The target is a DUF5615 domain-containing protein with the sequence: MIVLDEQLLGRGIETAIAEWYPGTVCFITELRPGTIIKDEAIPALLGQAQQPLFVTINVTDFWQRAELTPRYCLVCVALTDAQAAQIPELLRRLFRHPEFHTRAARLGKAVRLTPTQALWYRRENLVPQALTDW

The starting design is a 74-residue helical minibinder with the sequence: SREEEEREARIRKVIYELDDRLEDLYEAGVTDPEEYTKVFEKYFAEYKKAAGEPNEYLDEKFRTIKNKFLSHLN

Computed backbone of the complex, before any changes:
């Protein structure tokens, strides 16, 4: 399950992800329709879904700030709003990487992605590490 | 109503479980369509039991989940 931040609405990102990802792709607003979802409520909401990977371009509010739990994976894409169309290919590249190939391997990790660097950490070790072979 | 909300929550949970179990097969490299169909039939039956009544929209939603995985097996 891939859950997209609402900032990514209206860009065709969900459709482009679906070209290579057969699982469910939805927006965070679909998990609790008709409510305003504050950033601090997102980890709890994701924990009630089925082991999602959450995608945001809001690096400032999420990277090393969001509560990380074993029930979801956080992906912060460090791209400008104008570059958001690159997100589906960056996610595909992440899913093909041996350290992130399965849902089990992704859970409980936070990842910061650019085309040239992938950093990650987990709740047990908050010091970001560079992903090899990126 | 509360009962309708609880039924909808149970059905949504079944949708998510189906998606996860099919993803597990896909990540394990399973290419036999029959393995996907077996998992689908299990969760489709669970949904039908939870719904209690025919619902063509939900039937098609479940089939779409299965068919997305099958379409990626090649």

The site consists mainly of the target's Tyr21–Thr24 loop and the neighbouring Met1, Gln50, Thr102, Arg103 and Arg106. Binder helix 1 presents Asp20, Glu23, Asp24 and Glu27 to the arginines, while helix 3 meets the loop with Lys68, Phe69 and His72. All structures described here, and all gains, losses and neutral effects, are estimated by computation rather than measured. Each design mutates the best binder so far, called the reference, and is compared with it.

The first design combines p.Glu27Ile and p.Phe69His and is predicted to bind far more weakly. In the reference, Glu27 rests against target Thr102, hydrogen-bonds to the Arg103 backbone and forms a salt bridge with Arg106, while binder Phe69 covers target Pro22 and Gly23. Isoleucine cannot make those polar bonds, and histidine offers a smaller, more polar ring. The mutant cannot be placed reliably on the target, and neither mutation can be blamed alone.

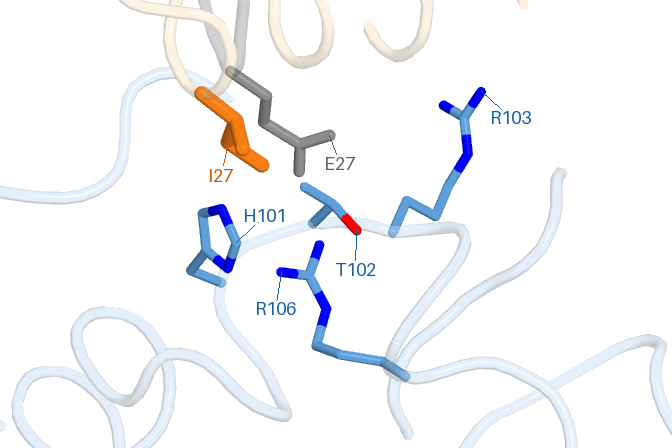
The p.Glu27Ile mutation beside target His101, Thr102, Arg103 and Arg106, with the old side chain in gray, the new in orange and target residues in blue. Each close-up shows one of several predicted models, with close polar atoms joined by dashes; only those that persist from model to model count as bonds in the text.

Together, p.Ile15Phe and p.Lys68Arg are expected to enhance affinity. Ile15 has no persistent contact, and Phe15 only grazes target Thr24. Lys68 hydrogen-bonds to the backbone of target Gly23, whereas Arg68 bonds to the Pro22 backbone and to Thr24. The broad guanidinium group may be better at bridging acceptors along the loop, although its effect is not separated from that of Phe15. Both mutations enter the reference.

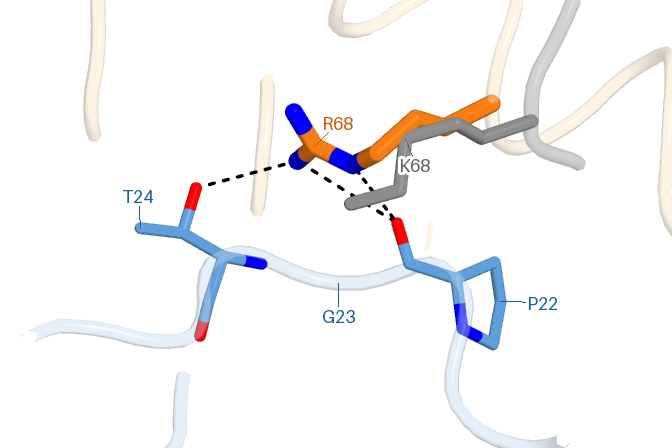
The p.Lys68Arg mutation with target Pro22, Gly23 and Thr24.

The pairing of p.Glu8Leu with p.Glu23Pro is predicted to be very harmful. Glu8 merely brushes target Ile36, but Glu23 lies against target Tyr21, hydrogen-bonds to it and pairs with Arg103 and Arg106. Proline removes that chemistry and, lacking an amide hydrogen, probably distorts helix 1. No dependable model of this complex emerges.

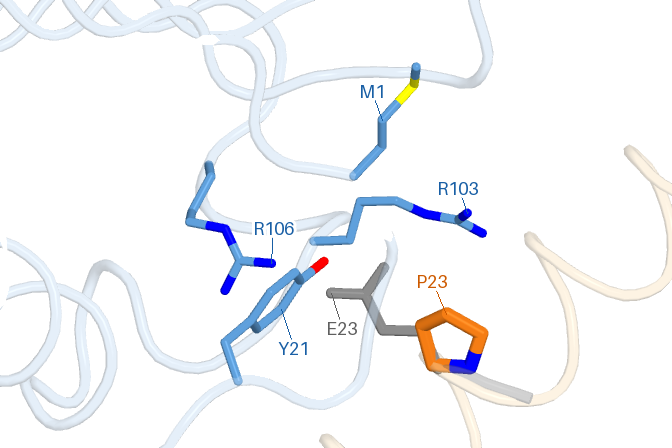
The p.Glu23Pro mutation among target Met1, Tyr21, Arg103 and Arg106.

With p.Tyr26Glu, the binder is predicted to bind more weakly. Tyr26 packs against target Pro22, which glutamate scarcely reaches. The binder shifts, its Arg68 gaining a hydrogen bond to the target's Gly23 backbone while its His72 loses one to the Ala18 backbone. An aromatic face appears to suit the proline ring better than a carboxylate does, and Tyr26 stays.

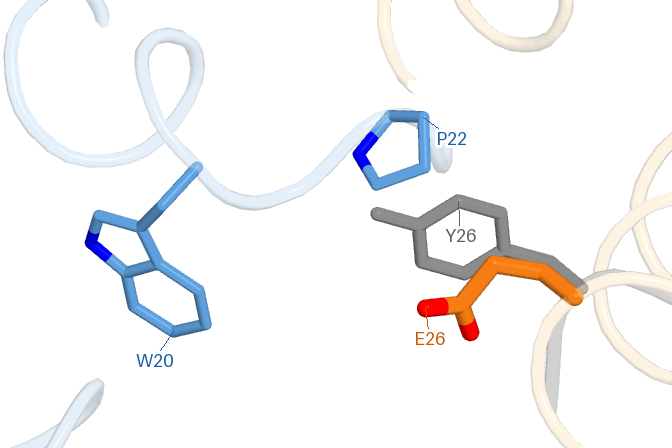
The p.Tyr26Glu mutation near target Trp20 and Pro22.

The mutation p.Arg68Gly is expected to reduce affinity. The hydrogen bonds to target Pro22 and Thr24 disappear, leaving only glancing contact with Ala18 and Glu19. The binder settles differently, bringing its Asp19 to target Met1 but breaking the salt bridge between its Glu23 and target Arg103. Lost bonding to the loop is a plausible cause, and glycine may also loosen helix 3.

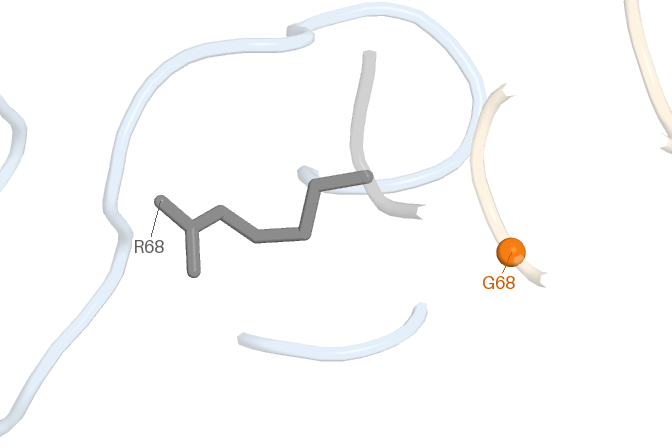
The p.Arg68Gly mutation, with the old binder superimposed on the new pose.

A design carrying p.Arg12Tyr and p.Glu23Pro is far inferior by the score. It replaces an arginine that leans on target Ile37 and the glutamate that engages target Tyr21, Arg103 and Arg106, and its binding mode cannot be assigned with confidence. Both Pro23 designs fare alike, which casts suspicion on the proline, although it is never tested alone.

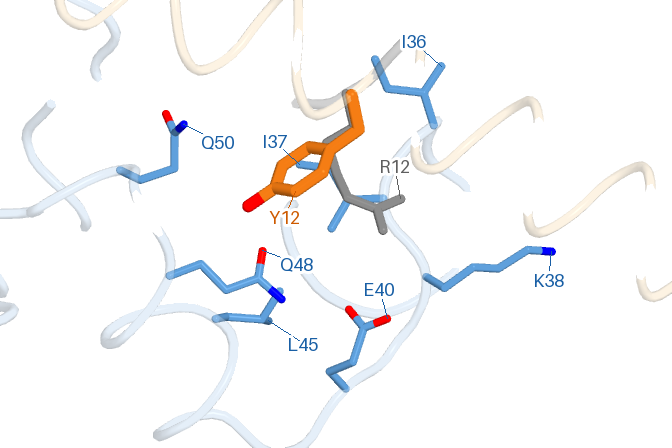
The p.Arg12Tyr mutation overlaid on the earlier pose, near target residues including Ile36, Ile37 and Lys38.

On its own, p.Tyr16Arg is predicted to be harmful. Tyr16 lies against target Met1, whereas arginine contacts Gln50 in a displaced complex. A flexible, charged side chain is probably a poor substitute for a ring beside the nonpolar methionine. New packing between binder Arg68 and target Pro22 does not compensate, and the reference stands.

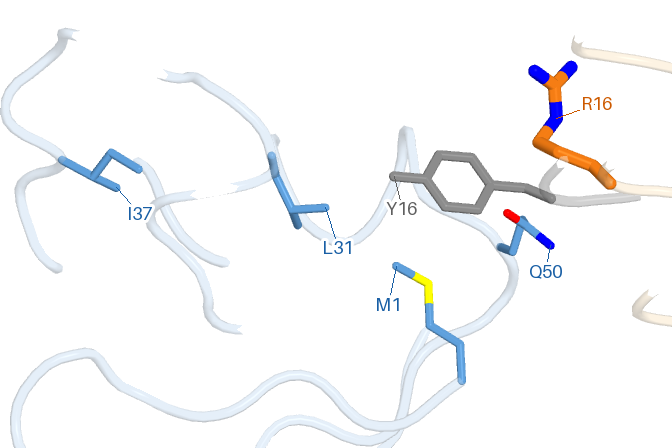
The p.Tyr16Arg mutation with target Met1, Leu31, Ile37 and Gln50.

Predicted binding is essentially unchanged by p.Glu27Asp. The shorter acid keeps the contact with target Thr102 and the hydrogen bond to the Arg103 backbone, but gives up the salt bridge with Arg106. As the binder adjusts, its Glu23 trades a salt bridge with target Arg103 for packing. The bridge from position 27 thus seems dispensable, though this design is not adopted.

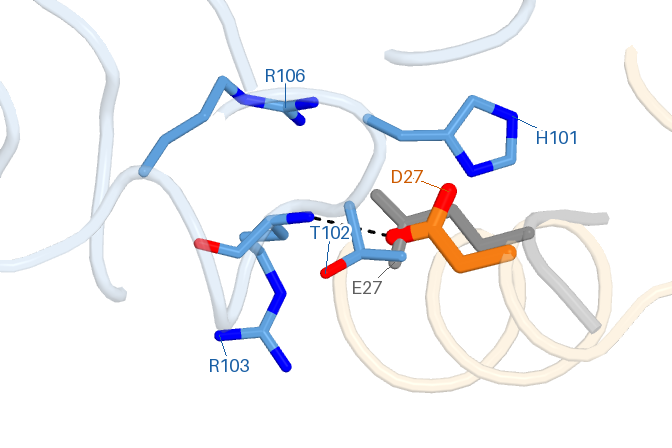
The p.Glu27Asp mutation beside target His101, Thr102, Arg103 and Arg106.

The combination of p.Asp20Phe and p.Glu23Leu is predicted to be harmless but no improvement. Both acids lose their salt bridges. In their place, Phe20 lies against target Gln50, Gln51 and Arg103, and Leu23 against target Tyr21 and Gly23, in a shifted pose. Added packing may offset the lost polar bonds, or one mutation may offset the other. The reference is retained, but the tolerance of leucine suggests that the Pro23 designs suffer from more than a missing charge.

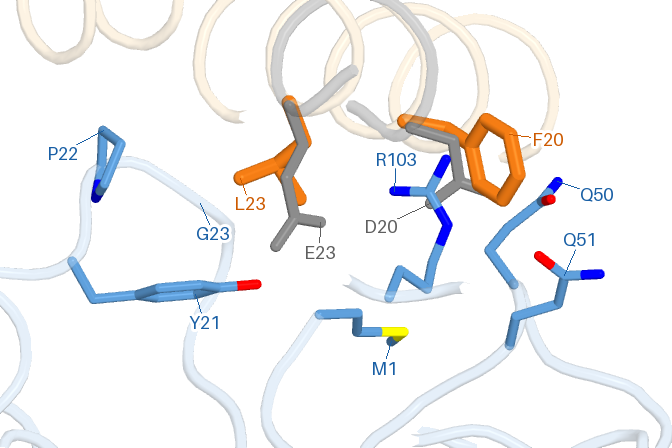
The p.Asp20Phe and p.Glu23Leu mutations with target residues including Tyr21, Gly23, Gln50 and Arg103.

Introducing p.Asp20His with p.Asp24Tyr is expected to reduce affinity. Both aspartates form salt bridges with target Arg103. His20 instead hydrogen-bonds to target Gln50, and Tyr24 hardly meets the arginine. The binder moves, separating its Tyr16 from target Met1 and costing its Asp19 a hydrogen bond to target Thr24. Removing both acids may leave Arg103 poorly complemented.

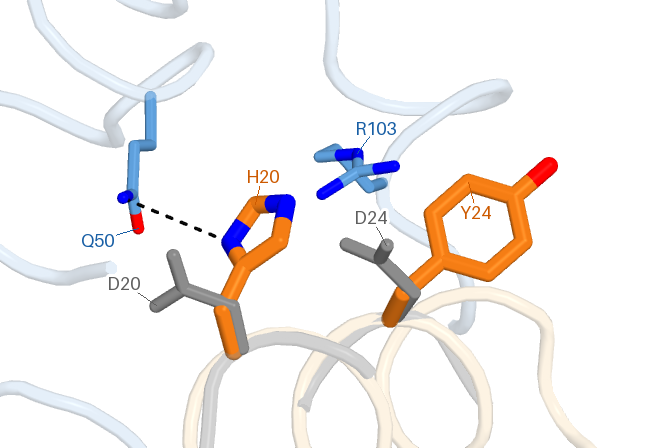
The p.Asp20His and p.Asp24Tyr mutations near target Gln50 and Arg103, with the old binder superimposed on the new pose.

The design with p.Arg12Tyr and p.Glu27Asp is predicted to bind more tightly. Tyr12 loses the arginine's contact with target Ile37 and finds no lasting partner, while Asp27 holds target Thr102 and the Arg103 backbone. In the altered pose, binder Asp19 bonds to the backbone of target Met1, and binder Ile65 meets target Gly23. Since p.Glu27Asp alone is neutral, the gain seems to require Tyr12, alone or in combination, though its local contacts do not explain why. Both mutations are carried forward.

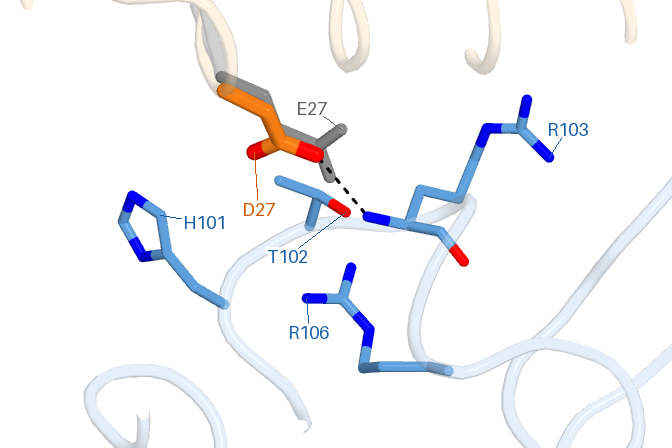
The p.Glu27Asp mutation in this design, with target His101, Thr102, Arg103 and Arg106.

Next, p.Asp20Ala is predicted to be helpful. Asp20 forms a salt bridge with target Arg103 and a hydrogen bond to the Gln51 backbone, whereas alanine simply nestles against Gln50 and Arg103. Those polar bonds may not repay the cost of stripping water from a carboxylate, and alanine also favors a helix. This design becomes the reference.

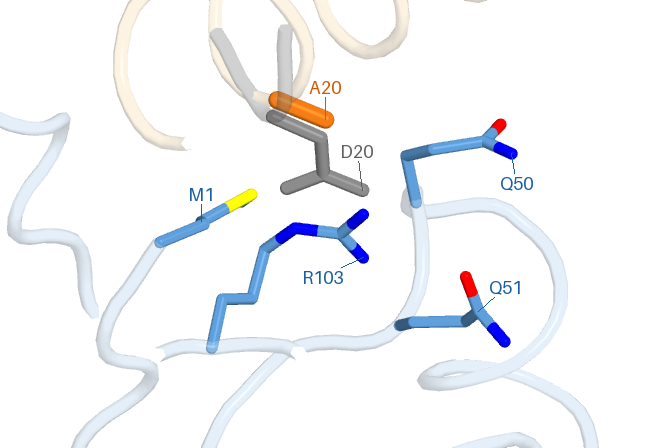
The p.Asp20Ala mutation among target Met1, Gln50, Gln51 and Arg103.

Adding p.Arg21Glu and p.Glu35Ala leaves expected affinity about the same. Binder Arg21 sits near the like charge of target Arg103, but Glu21 forms no stable contact in its place. Position 35, on helix 2, engages the target neither before nor after. Relieving the apparent repulsion brings no evident benefit, and neither mutation is kept.

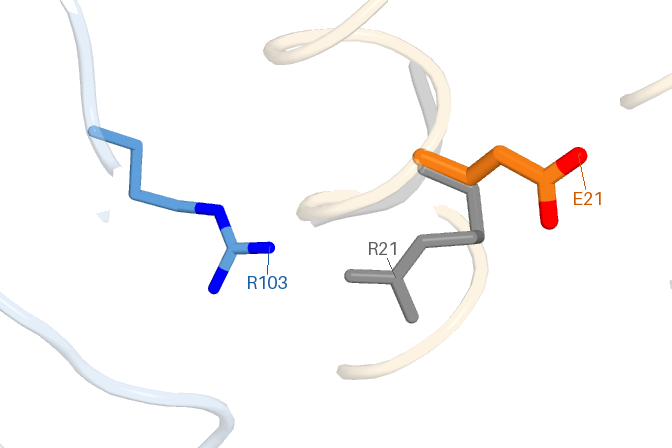
The p.Arg21Glu mutation near target Arg103.

The p.Ala20Thr design is predicted to bind more weakly. Threonine still touches target Arg103 and replaces packing against Gln50 with a hydrogen bond to its backbone. Across the interface, however, binder Ile65 leaves target Gly23, and binder Arg68 exchanges bonds to the target's Ala18 and Tyr21 backbone for bonds to Gly23 and Thr24. A polar, β-branched residue may fit this helical position less comfortably than alanine.

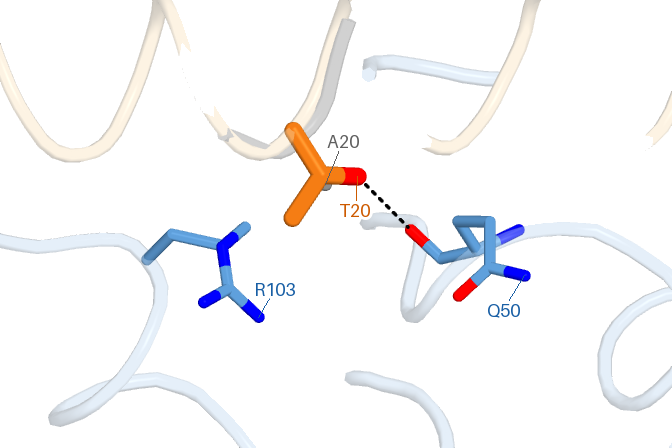
The p.Ala20Thr mutation with target Gln50 and Arg103.

Jointly, p.Phe69Leu and p.His72Arg are expected to reduce affinity sharply. Both positions still touch target Pro22, and Arg72 adds hydrogen bonds to the backbone of target Ala18 and Glu19. Yet binder positions 65 and 69 no longer cover target Gly23, and Arg68 loses its bonds to target Ala18 and Tyr21. The rings may seat helix 3 on the loop in a way that new hydrogen bonds cannot replace, but their separate roles are unresolved.

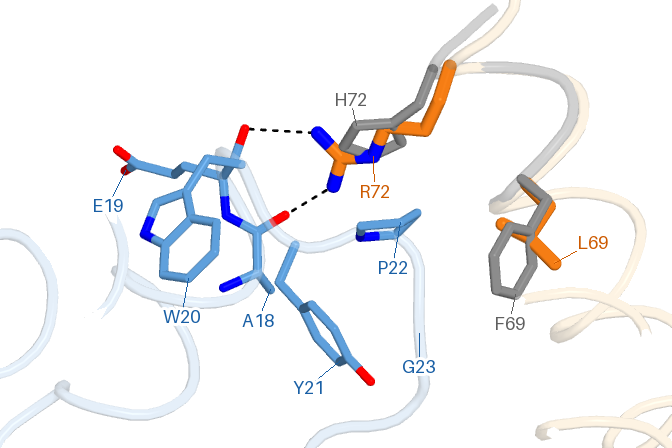
The p.Phe69Leu and p.His72Arg mutations along target Ala18 to Gly23.

The mutations p.Asp27Val and p.Ile65Val are predicted to be harmful as a pair. Val27 contacts target His101 and Thr102 but cannot hydrogen-bond to the Arg103 backbone. The shorter Val65 withdraws from target Gly23 and only skims Thr24, while binder Arg68 again changes partners. Either loss could matter, although both designs with a branched hydrophobic residue at position 27 fall behind their references.

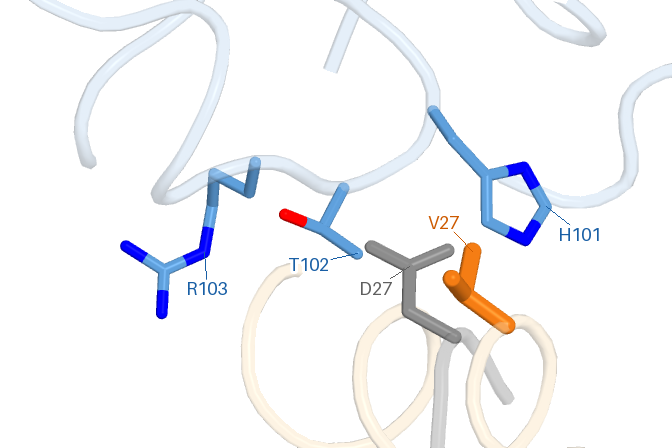
The p.Asp27Val mutation beside target His101, Thr102 and Arg103.

For p.Arg21His, the predicted effect is neutral. Histidine removes the positive charge near target Arg103 without establishing a contact of its own. As with glutamate, position 21 appears to contribute little, and the reference is unchanged.

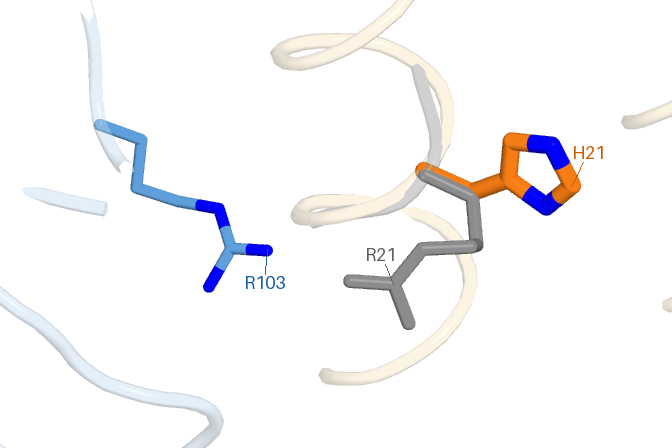
The p.Arg21His mutation near target Arg103.

The best design overall carries p.Arg12Tyr, p.Ile15Phe, p.Asp20Ala, p.Glu27Asp and p.Lys68Arg. It is predicted to bind far more tightly than the starting design, and its interface is modelled with confidence.

Its sequence is: SREEEEREARIYKVFYELDARLEDLYDAGVTDPEEYTKVFEKYFAEYKKAAGEPNEYLDEKFRTIKNRFLSHLN

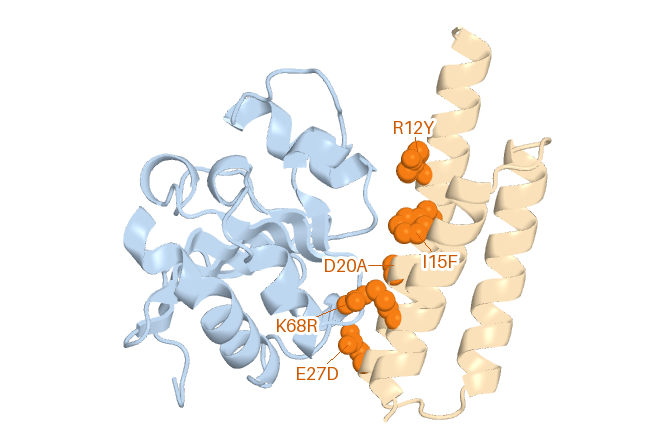
The whole final complex, with the target in pale blue, the binder in pale orange and side chains that differ from the start as orange spheres.

The predictions favor a binder that covers the target's Pro22 and Gly23 with rings and nonpolar bulk, supplied here by Tyr26, Ile65, Phe69 and His72, while Arg68 donates hydrogen bonds to the adjoining target backbone. On helix 1, they favor an aromatic residue at position 16 against target Met1, alanine at 20 beside target Gln50 and Arg103, and an acid of either length at 27 for the Arg103 backbone. Binder Asp19 bonds to target Thr24, and binder Glu23 and Asp24 complement the target's arginines, although none is tested alone and Leu23 is tolerated alongside Phe20. Tyr12 and Phe15 accompany predicted gains without a clear contact role, and position 21 is permissive. The predictions argue against proline within helix 1, glycine at 68, threonine at 20 and charged replacements for the tyrosines at 16 and 26. On the less direct evidence of paired mutations, they also discourage branched hydrophobic residues at 27, removing the acids at 20 and 24 together, and replacing Phe69.